# Reshaping a nanobody against ribosome-binding factor A

The target, ribosome-binding factor A from Chloroflexota: MAVPTRRQRRVNAVIRQALSELLQRDVADPRIGFATVTDVDTTSDLRQAHVYVSFLGTPEEQKEGLTALRKATSYLRRQLADMVYLRYVPELFIHLDESTERGLRIDRILDDLAISPEQEEE

The starting nanobody: QVKLEESGGGLVQAGRSLRLSCAASEHLSSFSAMGWFRQAPGKERESVAVITIRSGITSYADSVKGRFTISRDNAKKTLYLQMNSLKPEDTAVYYCAARARDPSGYISWGQGTQVTVSS

Backbone model:
Amino acid sequence: MAVPTRRQRRVNAVIRQALSELLQRDVADPRIGFATVTDVDTTSDLRQAHVYVSFLGTPEEQKEGLTALRKATSYLRRQLADMVYLRYVPELFIHLDESTERGLRIDRILDDLAISPEQEEE
Amino acid sequence: QVKLEESGGGLVQAGRSLRLSCAASEHLSSFSAMGWFRQAPGKERESVAVITIRSGITSYADSVKGRFTISRDNAKKTLYLQMNSLKPEDTAVYYCAARARDPSGYISWGQGTQVTVSS
């Protein structure tokens, strides 16, 4: 896995926080009511964001939640455009977070929190 | 710290009903979603019913649709699960869960209440 640049880490943190907030603003689908954004990984050109999401429940329930969230990506991207001040809002690709090692996800989250998410014109 | 306490479980014959309660230590408006989950011996924990707190929209597992109803009473800070037409397959420990309305999205869990349905 390539180490993200400082700019990528900053964008990752901004998008992760905004998406987490959106999932808590009563996105009106209970199948994603316990969905948690665990990681965001943008491409180096900042045009695509790979968003990792955990869901509670059985594998089938997780698949249903993923399907529901994927159907909402255009809406989420439009909402992101109003929440983050990026010149280009990346296209969103949603993935299940199937990691059984919370330590790896926790370490990445702690790294993102150590970098203050400042809104900057690009 | 949010505390969730389940009650209402027990041993019942198939075809009978139970109502589970989950008392929260905070107003329910502190949560974006609440739900009931269950875990039977030897199986993974599964979702049973979820409600979005602000909008009141519900979702149910296919195995319980038409038999179970999730509801809440904001004044009593309590989430309910009405379980009708119980089947032996509904035997499990039932857990209440609540998701915090903040950027962390922290999920609080109750200790669980046993429901046993005899044939």

The site combines helical and loop segments. The target's Phe34 lies among the binder's Ala33, Phe37, Val50, Ala97, Arg99 and Ile107, while its Pro30 meets CDR2. The target's Gln24 and Asp26 offer polar contacts, and its Leu56, Pro59 and Glu61 face the nanobody's framework.

Nothing here was tested at the bench: all structures and binding effects are computed. Residues are numbered sequentially along each chain, not by an antibody scheme. Swaps are always in the binder, and each round modifies the working design, the best so far.

## Around the target's Phe34 and Gln24

Round 1 makes A33Y and I107W. Both old residues touch the target's Phe34, and Ala33 also meets its Gly33. This variant is predicted to bind far less tightly than the working design. It has no reliable placement, so new contacts cannot be read. Two large rings may overfill the space around Phe34.

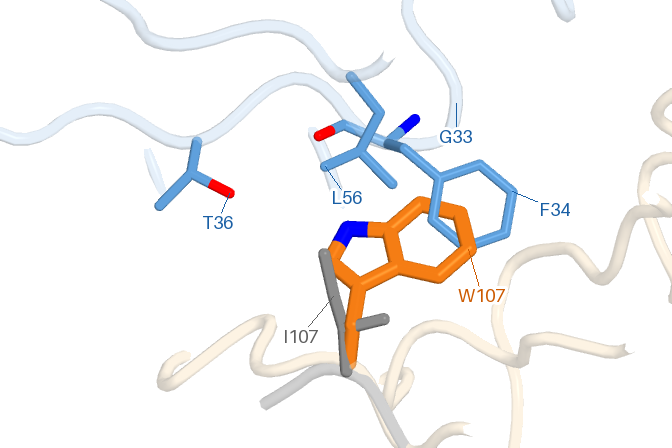
I107W, overlaid on the earlier pose, is shown near the target's Phe34 and Leu56, with the old side chain gray, the new one orange and target residues blue. These views use one predicted model apiece and draw its polar contacts as dashes; the text counts only contacts that most of the models share.

Round 2 pairs V50L with I107Y. Val50 rests against the target's Pro30 and Phe34, and Ile107 against Phe34. Set against the working design, the variant's computed binding is far inferior. The pose is again uncertain. Both swaps preserve largely hydrophobic side chains, so shape may matter here as much as chemistry.

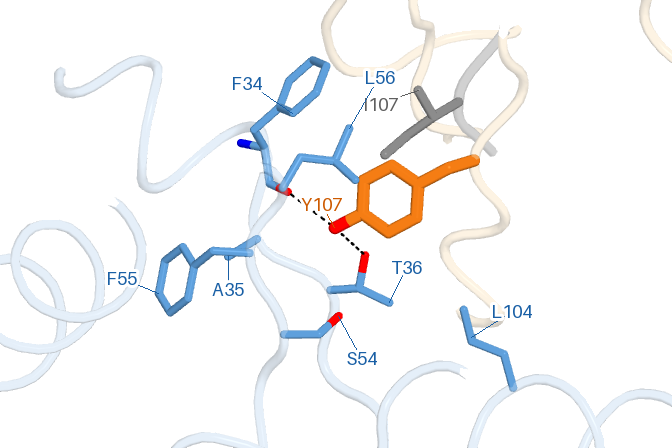
I107Y is shown beside the target's Phe34, Thr36 and Leu56.

Round 3 combines S32R, R101M and I107T. Ser32 touches the target's Gln24, Arg101 forms a salt bridge with its Asp26, and Ile107 contacts its Phe34. The model suggests that these swaps loosen binding greatly. No dependable pose emerges. Crowding, the lost charge or reduced hydrophobic cover could each contribute.

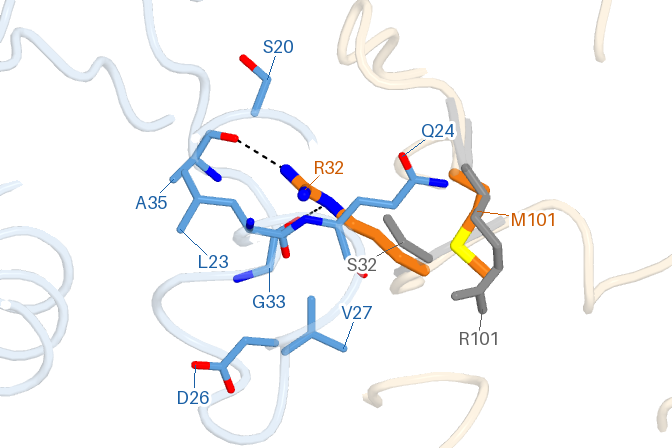
S32R and R101M appear with the target's Gln24 and Asp26.

## CDR2, CDR3 and the stretch from Gln24 to Thr36

Round 4 introduces S59R and A100S. Ser59 lies against the target's Pro30, and Ala100 grazes its Gln24. With these swaps, the predicted verdict is improvement, and both enter the working design. Arg59 keeps Pro30, reaches the target's Arg31 and forms a salt bridge with its Glu64, while Ser100 still only grazes Gln24. The bridge plausibly outweighs repulsion from Arg31, though neither swap is tested alone.

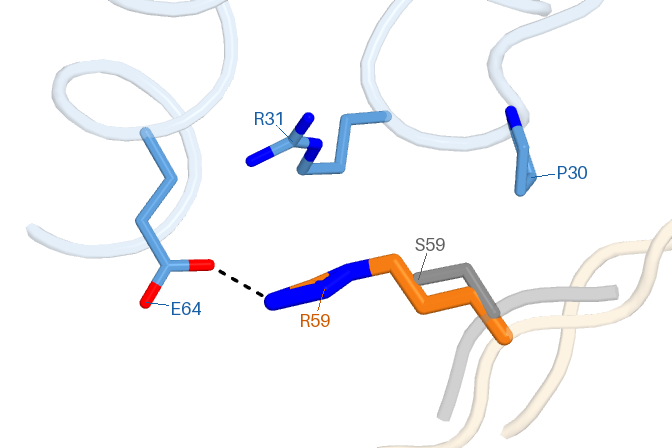
S59R is shown with the target's Pro30, Arg31 and Glu64.

Round 5 tries R54K and R99K. Arg54 now only brushes the target's Arg25. Arg99 lies against the target's Phe34 and hydrogen-bonds to the backbone of its Gly33 and Ala35. In silico, affinity is on par with the working design, which stays unchanged. Lys54 forms a salt bridge with the target's Asp26, and Lys99 trades the Gly33 bond for one to the target's Gln24. Both keep their charge, and gains and losses may cancel.

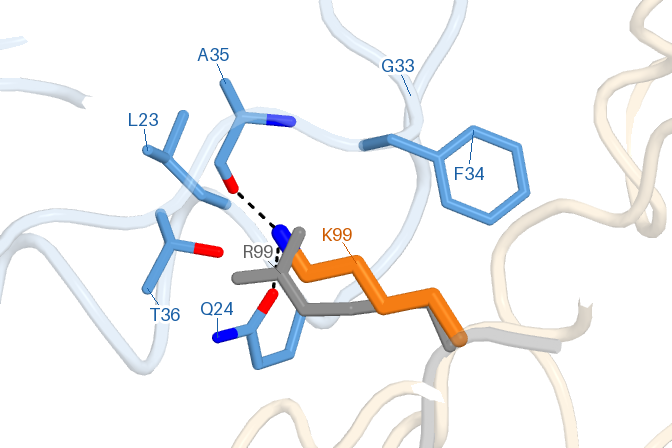
R99K is shown among the target's Gln24, Gly33, Phe34 and Ala35.

Round 6 makes S55W and P103S. Ser55 skims the target's Ala28, and the backbone of Pro103 hydrogen-bonds to its Gln24. The predicted call is much worse. Yet Trp55 settles against Ala28 and Ser103 keeps the backbone bond, so the contacts do not explain the loss.

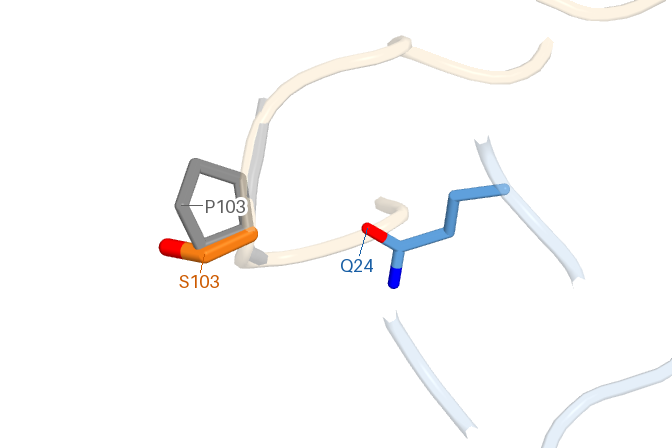
P103S is shown by the target's Gln24, with the old binder overlaid on the new pose.

Round 7 pairs I57S with T58L. Ile57 leans on the target's Ala28 and Pro30, which Thr58 only grazes. This variant is predicted to bind more tightly, and it becomes the working design. Ser57 keeps Pro30 and hydrogen-bonds to the Ala28 backbone, Leu58 stays peripheral, and the binder's Arg101 gains contact with the target's Arg25. A small hydroxyl may suit this exposed backbone, although the credit belongs to the pair.

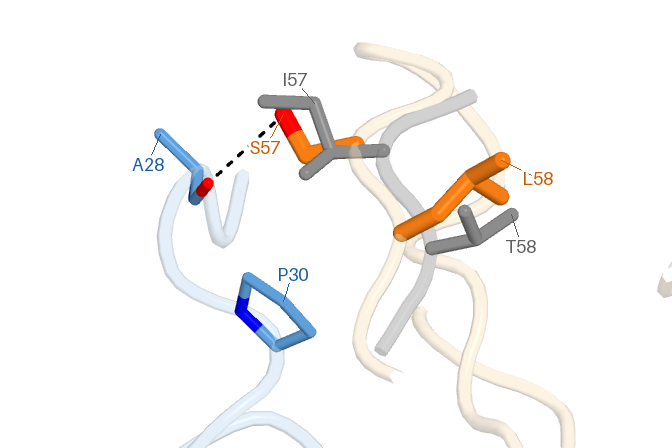
I57S and T58L appear with the target's Ala28 and Pro30.

Round 8 combines G35S, V50I and S104Y. Gly35 lightly touches the target's Phe34, Val50 meets its Pro30 and Phe34, and Ser104 skims its Gln24. Against the working design, modeled binding proves inferior. Ser35 now presses on Phe34, Ile50 keeps both partners and Tyr104 remains marginal. However, the binder's Phe37 loses Phe34, and its Arg59 loses the target's Arg31. Added bulk may disturb an already close fit.

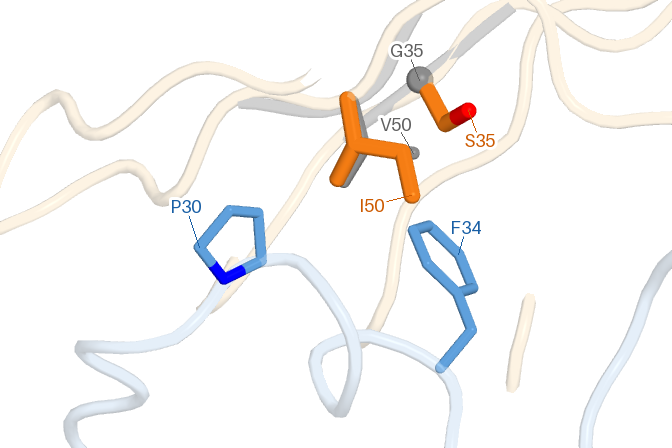
V50I and G35S are shown by the target's Pro30 and Phe34, with the old binder overlaid on the new pose.

Round 9 tries R54F, S55D and P103G. Here Arg54 forms a salt bridge with the target's Asp26, Ser55 hydrogen-bonds to its Val27 backbone, and Pro103's backbone bonds to its Gln24. The modeled complex suggests that these swaps loosen binding. Gly103 keeps its bond, but Phe54 finds no stable partner and Asp55 merely brushes the target's Ala28. Losing two polar links and adding negative charge near Asp26 probably hurts.

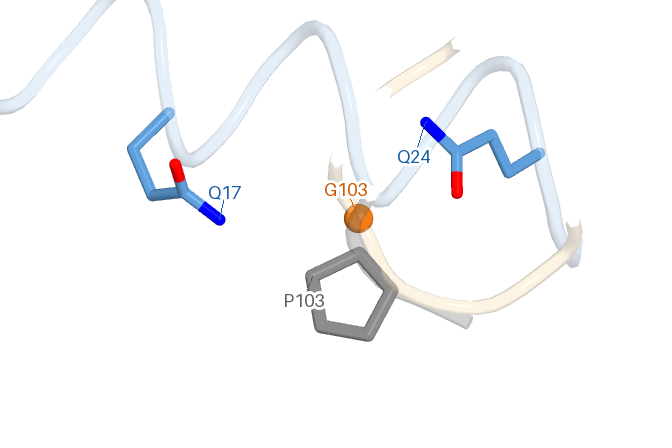
P103G is shown with the target's Gln17 and Gln24.

Round 10 introduces T52I, S55W and P103S. Thr52 touches the target's Val27 and Pro30, while Ser55 and Pro103 hold the bonds just described. For this trio the predicted verdict is improvement, and all three are carried forward. Ile52 spans the target's Ala28, Asp29 and Pro30, and Trp55 covers Ala28. Ser103 only skims the target's Gln17, Ser20 and Gln24, and the binder's Arg101 loses Arg25.

Broader hydrophobic cover may repay the lost hydrogen bonds. Two of these swaps fared badly in round 6, so context matters, but the difference could come from Ile52, the round 7 swaps or both.

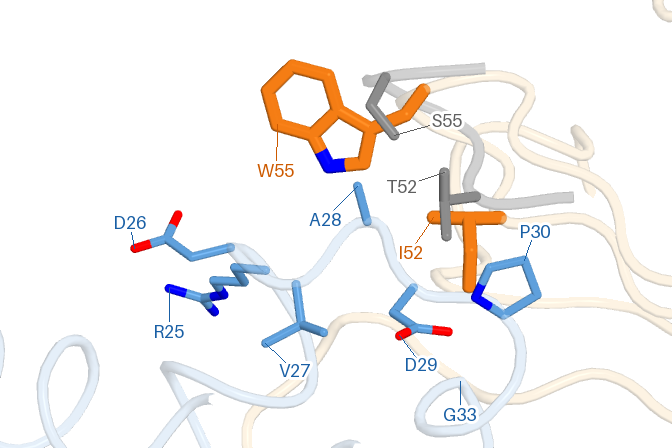
T52I and S55W are shown along the target's Val27 to Pro30.

## From the target's Pro30 to its Leu56 and Glu64

Round 11 makes R59P, S103T and Y106H. Arg59 touches the target's Pro30 and Arg31 and bridges to its Glu64. Ser103 has only glancing contacts, and Tyr106 has no stable ones. In silico, affinity declines steeply, and the pose cannot be trusted. Proline cannot form the salt bridge and may distort the binder's strand, making R59P the likeliest cause.

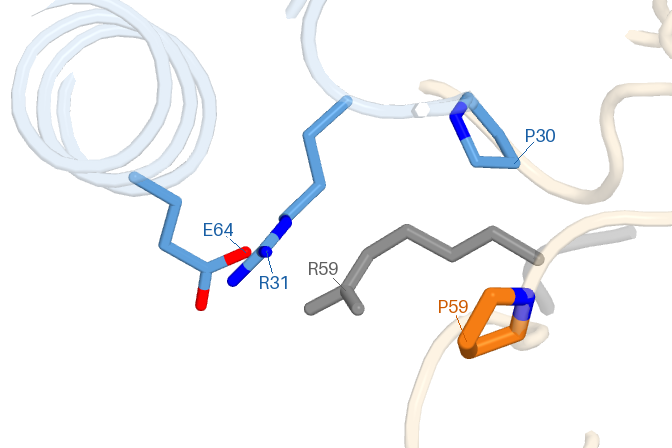
R59P, overlaid on the earlier pose, is shown with the target's Pro30, Arg31 and Glu64.

Round 12 combines R99L, Y106F and I107Y. Arg99 touches the target's Phe34 and hydrogen-bonds to its Gly33, Ala35 and Thr36. Tyr106 has no lasting partner, and Ile107 meets the target's Phe34 and Leu56. The computed call is much worse, with no settled placement. Leucine's side chain cannot donate hydrogen bonds, and tyrosine may fit poorly at 107.

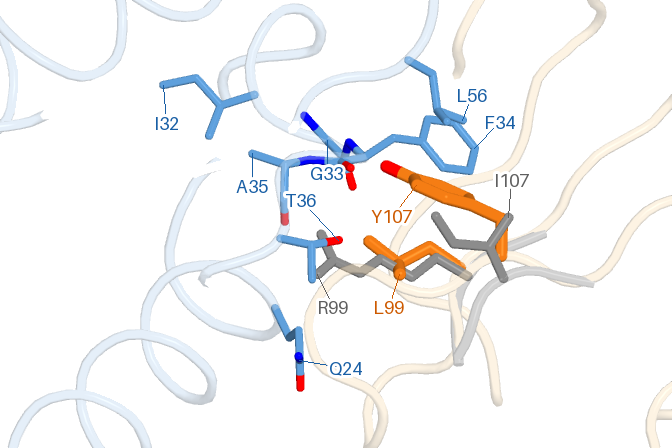
R99L and I107Y, overlaid on the earlier pose, appear near the target's Gly33 to Thr36 and Leu56.

Round 13 pairs V50A with L58K. Val50 contacts the target's Pro30 and Phe34, while Leu58 grazes Pro30. This variant is predicted to bind far less tightly. Ala50 hardly reaches either partner, Lys58 stays peripheral, and the binder's Ser47 loses a hydrogen bond to the target's Glu61. Alanine probably leaves a gap. Together with rounds 2 and 8, this suggests a valine-sized space.

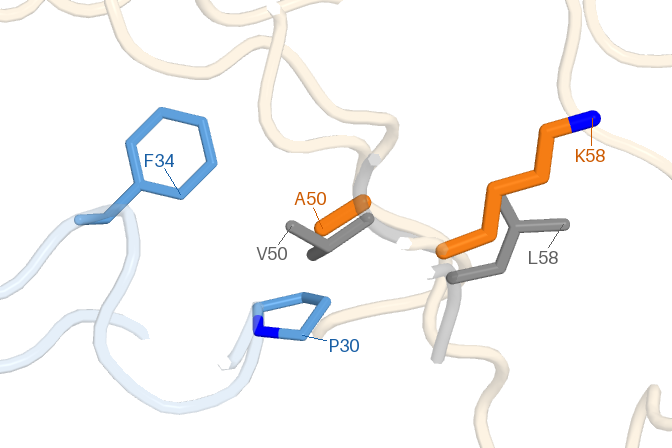
V50A and L58K appear with the target's Pro30 and Phe34.

Round 14 tries R54K, R99K and Y106R. Arg54 now hydrogen-bonds to the target's Arg25 backbone, Arg99 has its round 12 contacts, and Tyr106 lacks a firm partner. Set against the working design, predicted binding is superior, so all three are kept. Lys54 preserves its bond, Lys99 retains only Phe34 and the Ala35 backbone, and Arg106 makes no stable contact.

These contacts do not explain the gain. The two lysines were neutral in round 5, which points toward Arg106, but the surrounding design has also changed since then.

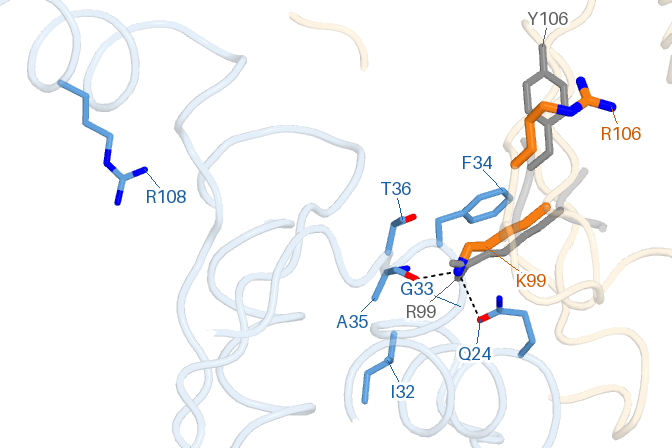
R99K and Y106R are shown with the target's Gln24, Phe34, Ala35 and Arg108.

## The loop at Ala28 and the patch at Phe34

Round 15 introduces S57L and I107K. Ser57 bonds to the target's Ala28 backbone and touches its Pro30, while Ile107 meets its Phe34 and Leu56. The modeled complex suggests much looser binding. The pose shifts, with Lys107 hydrogen-bonding to the target's Ser54 and Phe34 backbone. Leu57 keeps only a nonpolar contact with Ala28, and the binder's Val50 and Ile52 lose Pro30 and Ala28, respectively. The new bonds seem not to repay the disrupted packing.

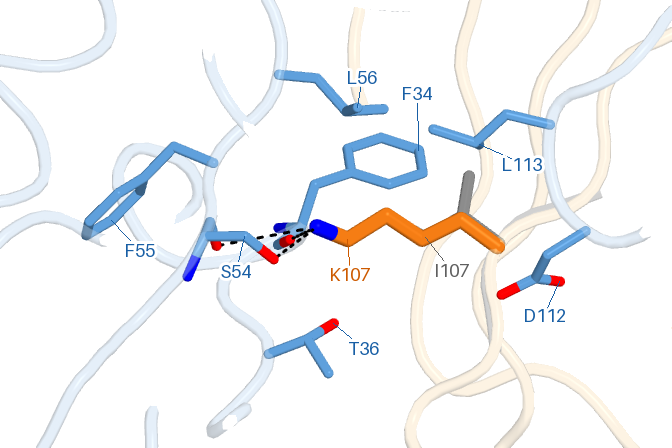
I107K is shown near the target's Phe34, Ser54 and Leu56, with the old binder overlaid on the new pose.

Round 16 makes S32H and I52R. Ser32 touches the target's Gln24, and Ile52 spans its Ala28 to Pro30. The predicted verdict is severe impairment. His32 keeps Gln24, Arg52 bonds to the backbone of the target's Leu23, Gln24 and Val27, and the binder's Arg59 gains a salt bridge with Glu61. But the binder's Val50 and Ser57 both lose Pro30, which may cost more than the polar links return.

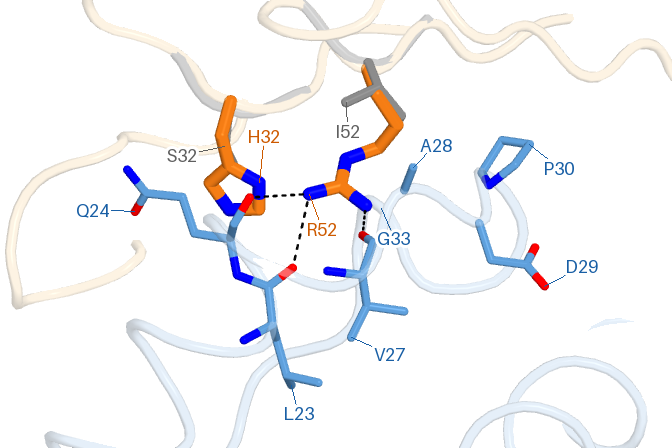
I52R and S32H are shown near the target's Leu23, Gln24, Val27 and Pro30, with the old binder overlaid on the new pose.

Round 17 changes the same two residues, with their same contacts, through S32D and I52L. In silico, affinity falls sharply, and no credible pose remains. Leucine branches differently from isoleucine and may miss the fit, or aspartate may be unwelcome beside the target's Gln24.

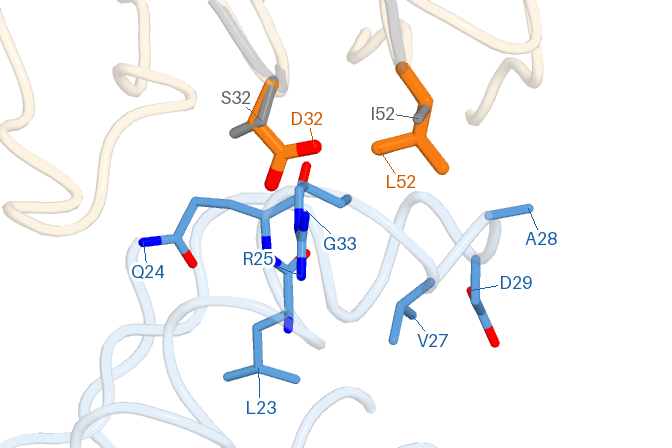
I52L and S32D, overlaid on the earlier pose, appear with the target's Gln24, Ala28 and Asp29.

Round 18 pairs S103T with I107F. Ser103 skims the target's Gln17, Ser20 and Gln24, and Ile107 meets its Phe34 and Leu56. The predicted call is much worse. Thr103 touches Gln17, Phe107 keeps both partners, and the binder's Gly105 gains a bond to the target's Thr36. However, the binder's Ile52 loses Ala28, hinting that the ring nudges the nanobody out of place.

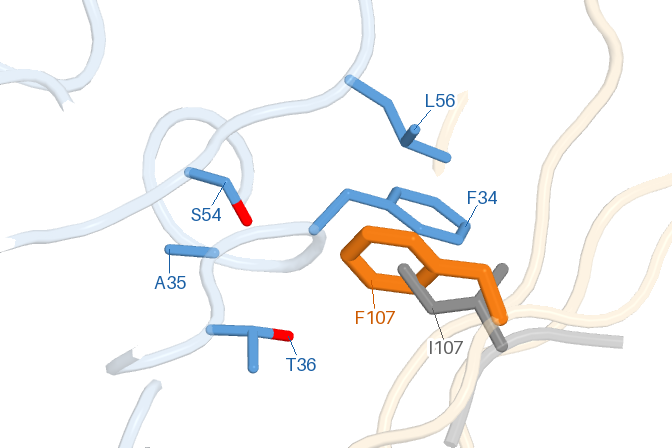
I107F is shown with the target's Phe34, Thr36 and Leu56.

## The interface as a whole

The best design, from round 14, is: QVKLEESGGGLVQAGRSLRLSCAASEHLSSFSAMGWFRQAPGKERESVAVIIIKWGSLRYADSVKGRFTISRDNAKKTLYLQMNSLKPEDTAVYYCAAKSRDSSGRISWGQGTQVTVSS

It carries T52I, R54K, S55W, I57S, T58L, S59R, R99K, A100S, P103S and Y106R. It is predicted to bind far better than the starting nanobody, and its interface is modeled with confidence.

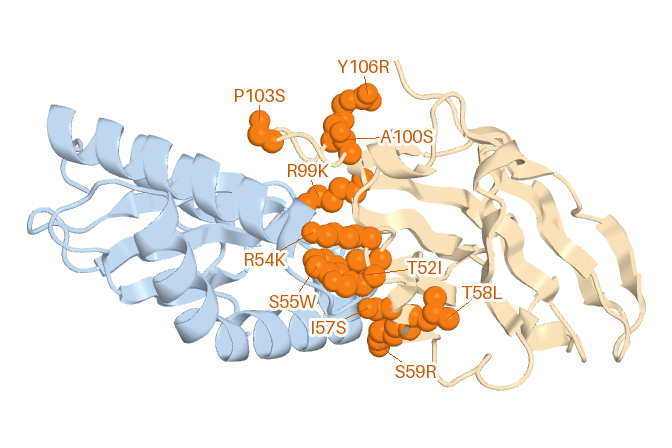
The final complex shows the target in pale blue, the binder in pale orange and the changed side chains as orange spheres.

The predictions favor a close hydrophobic fit around the target's Phe34, Pro30 and Leu56, supplied by the binder's Ala33, Phe37, Val50, Ala97, Ile107 and Trp109. Along the target's Ala28 to Pro30, they favor Ile52 and Trp55 together with a small hydrogen-bonding Ser57. Long, positive side chains suit the binder's positions 54, 59 and 99, reaching the target's Arg25 backbone, Glu64 and Ala35 backbone, respectively. Arg106 belongs to the favored combination, though its role is unexplained.

The predictions argue against resizing the binder's Val50, replacing its Ile107, enlarging its Ser32, removing the positive charge at 54, 59 or 99, and trading packing at Pro30 for extra polar bonds. Because every swap came with others, these are preferences inferred from combinations.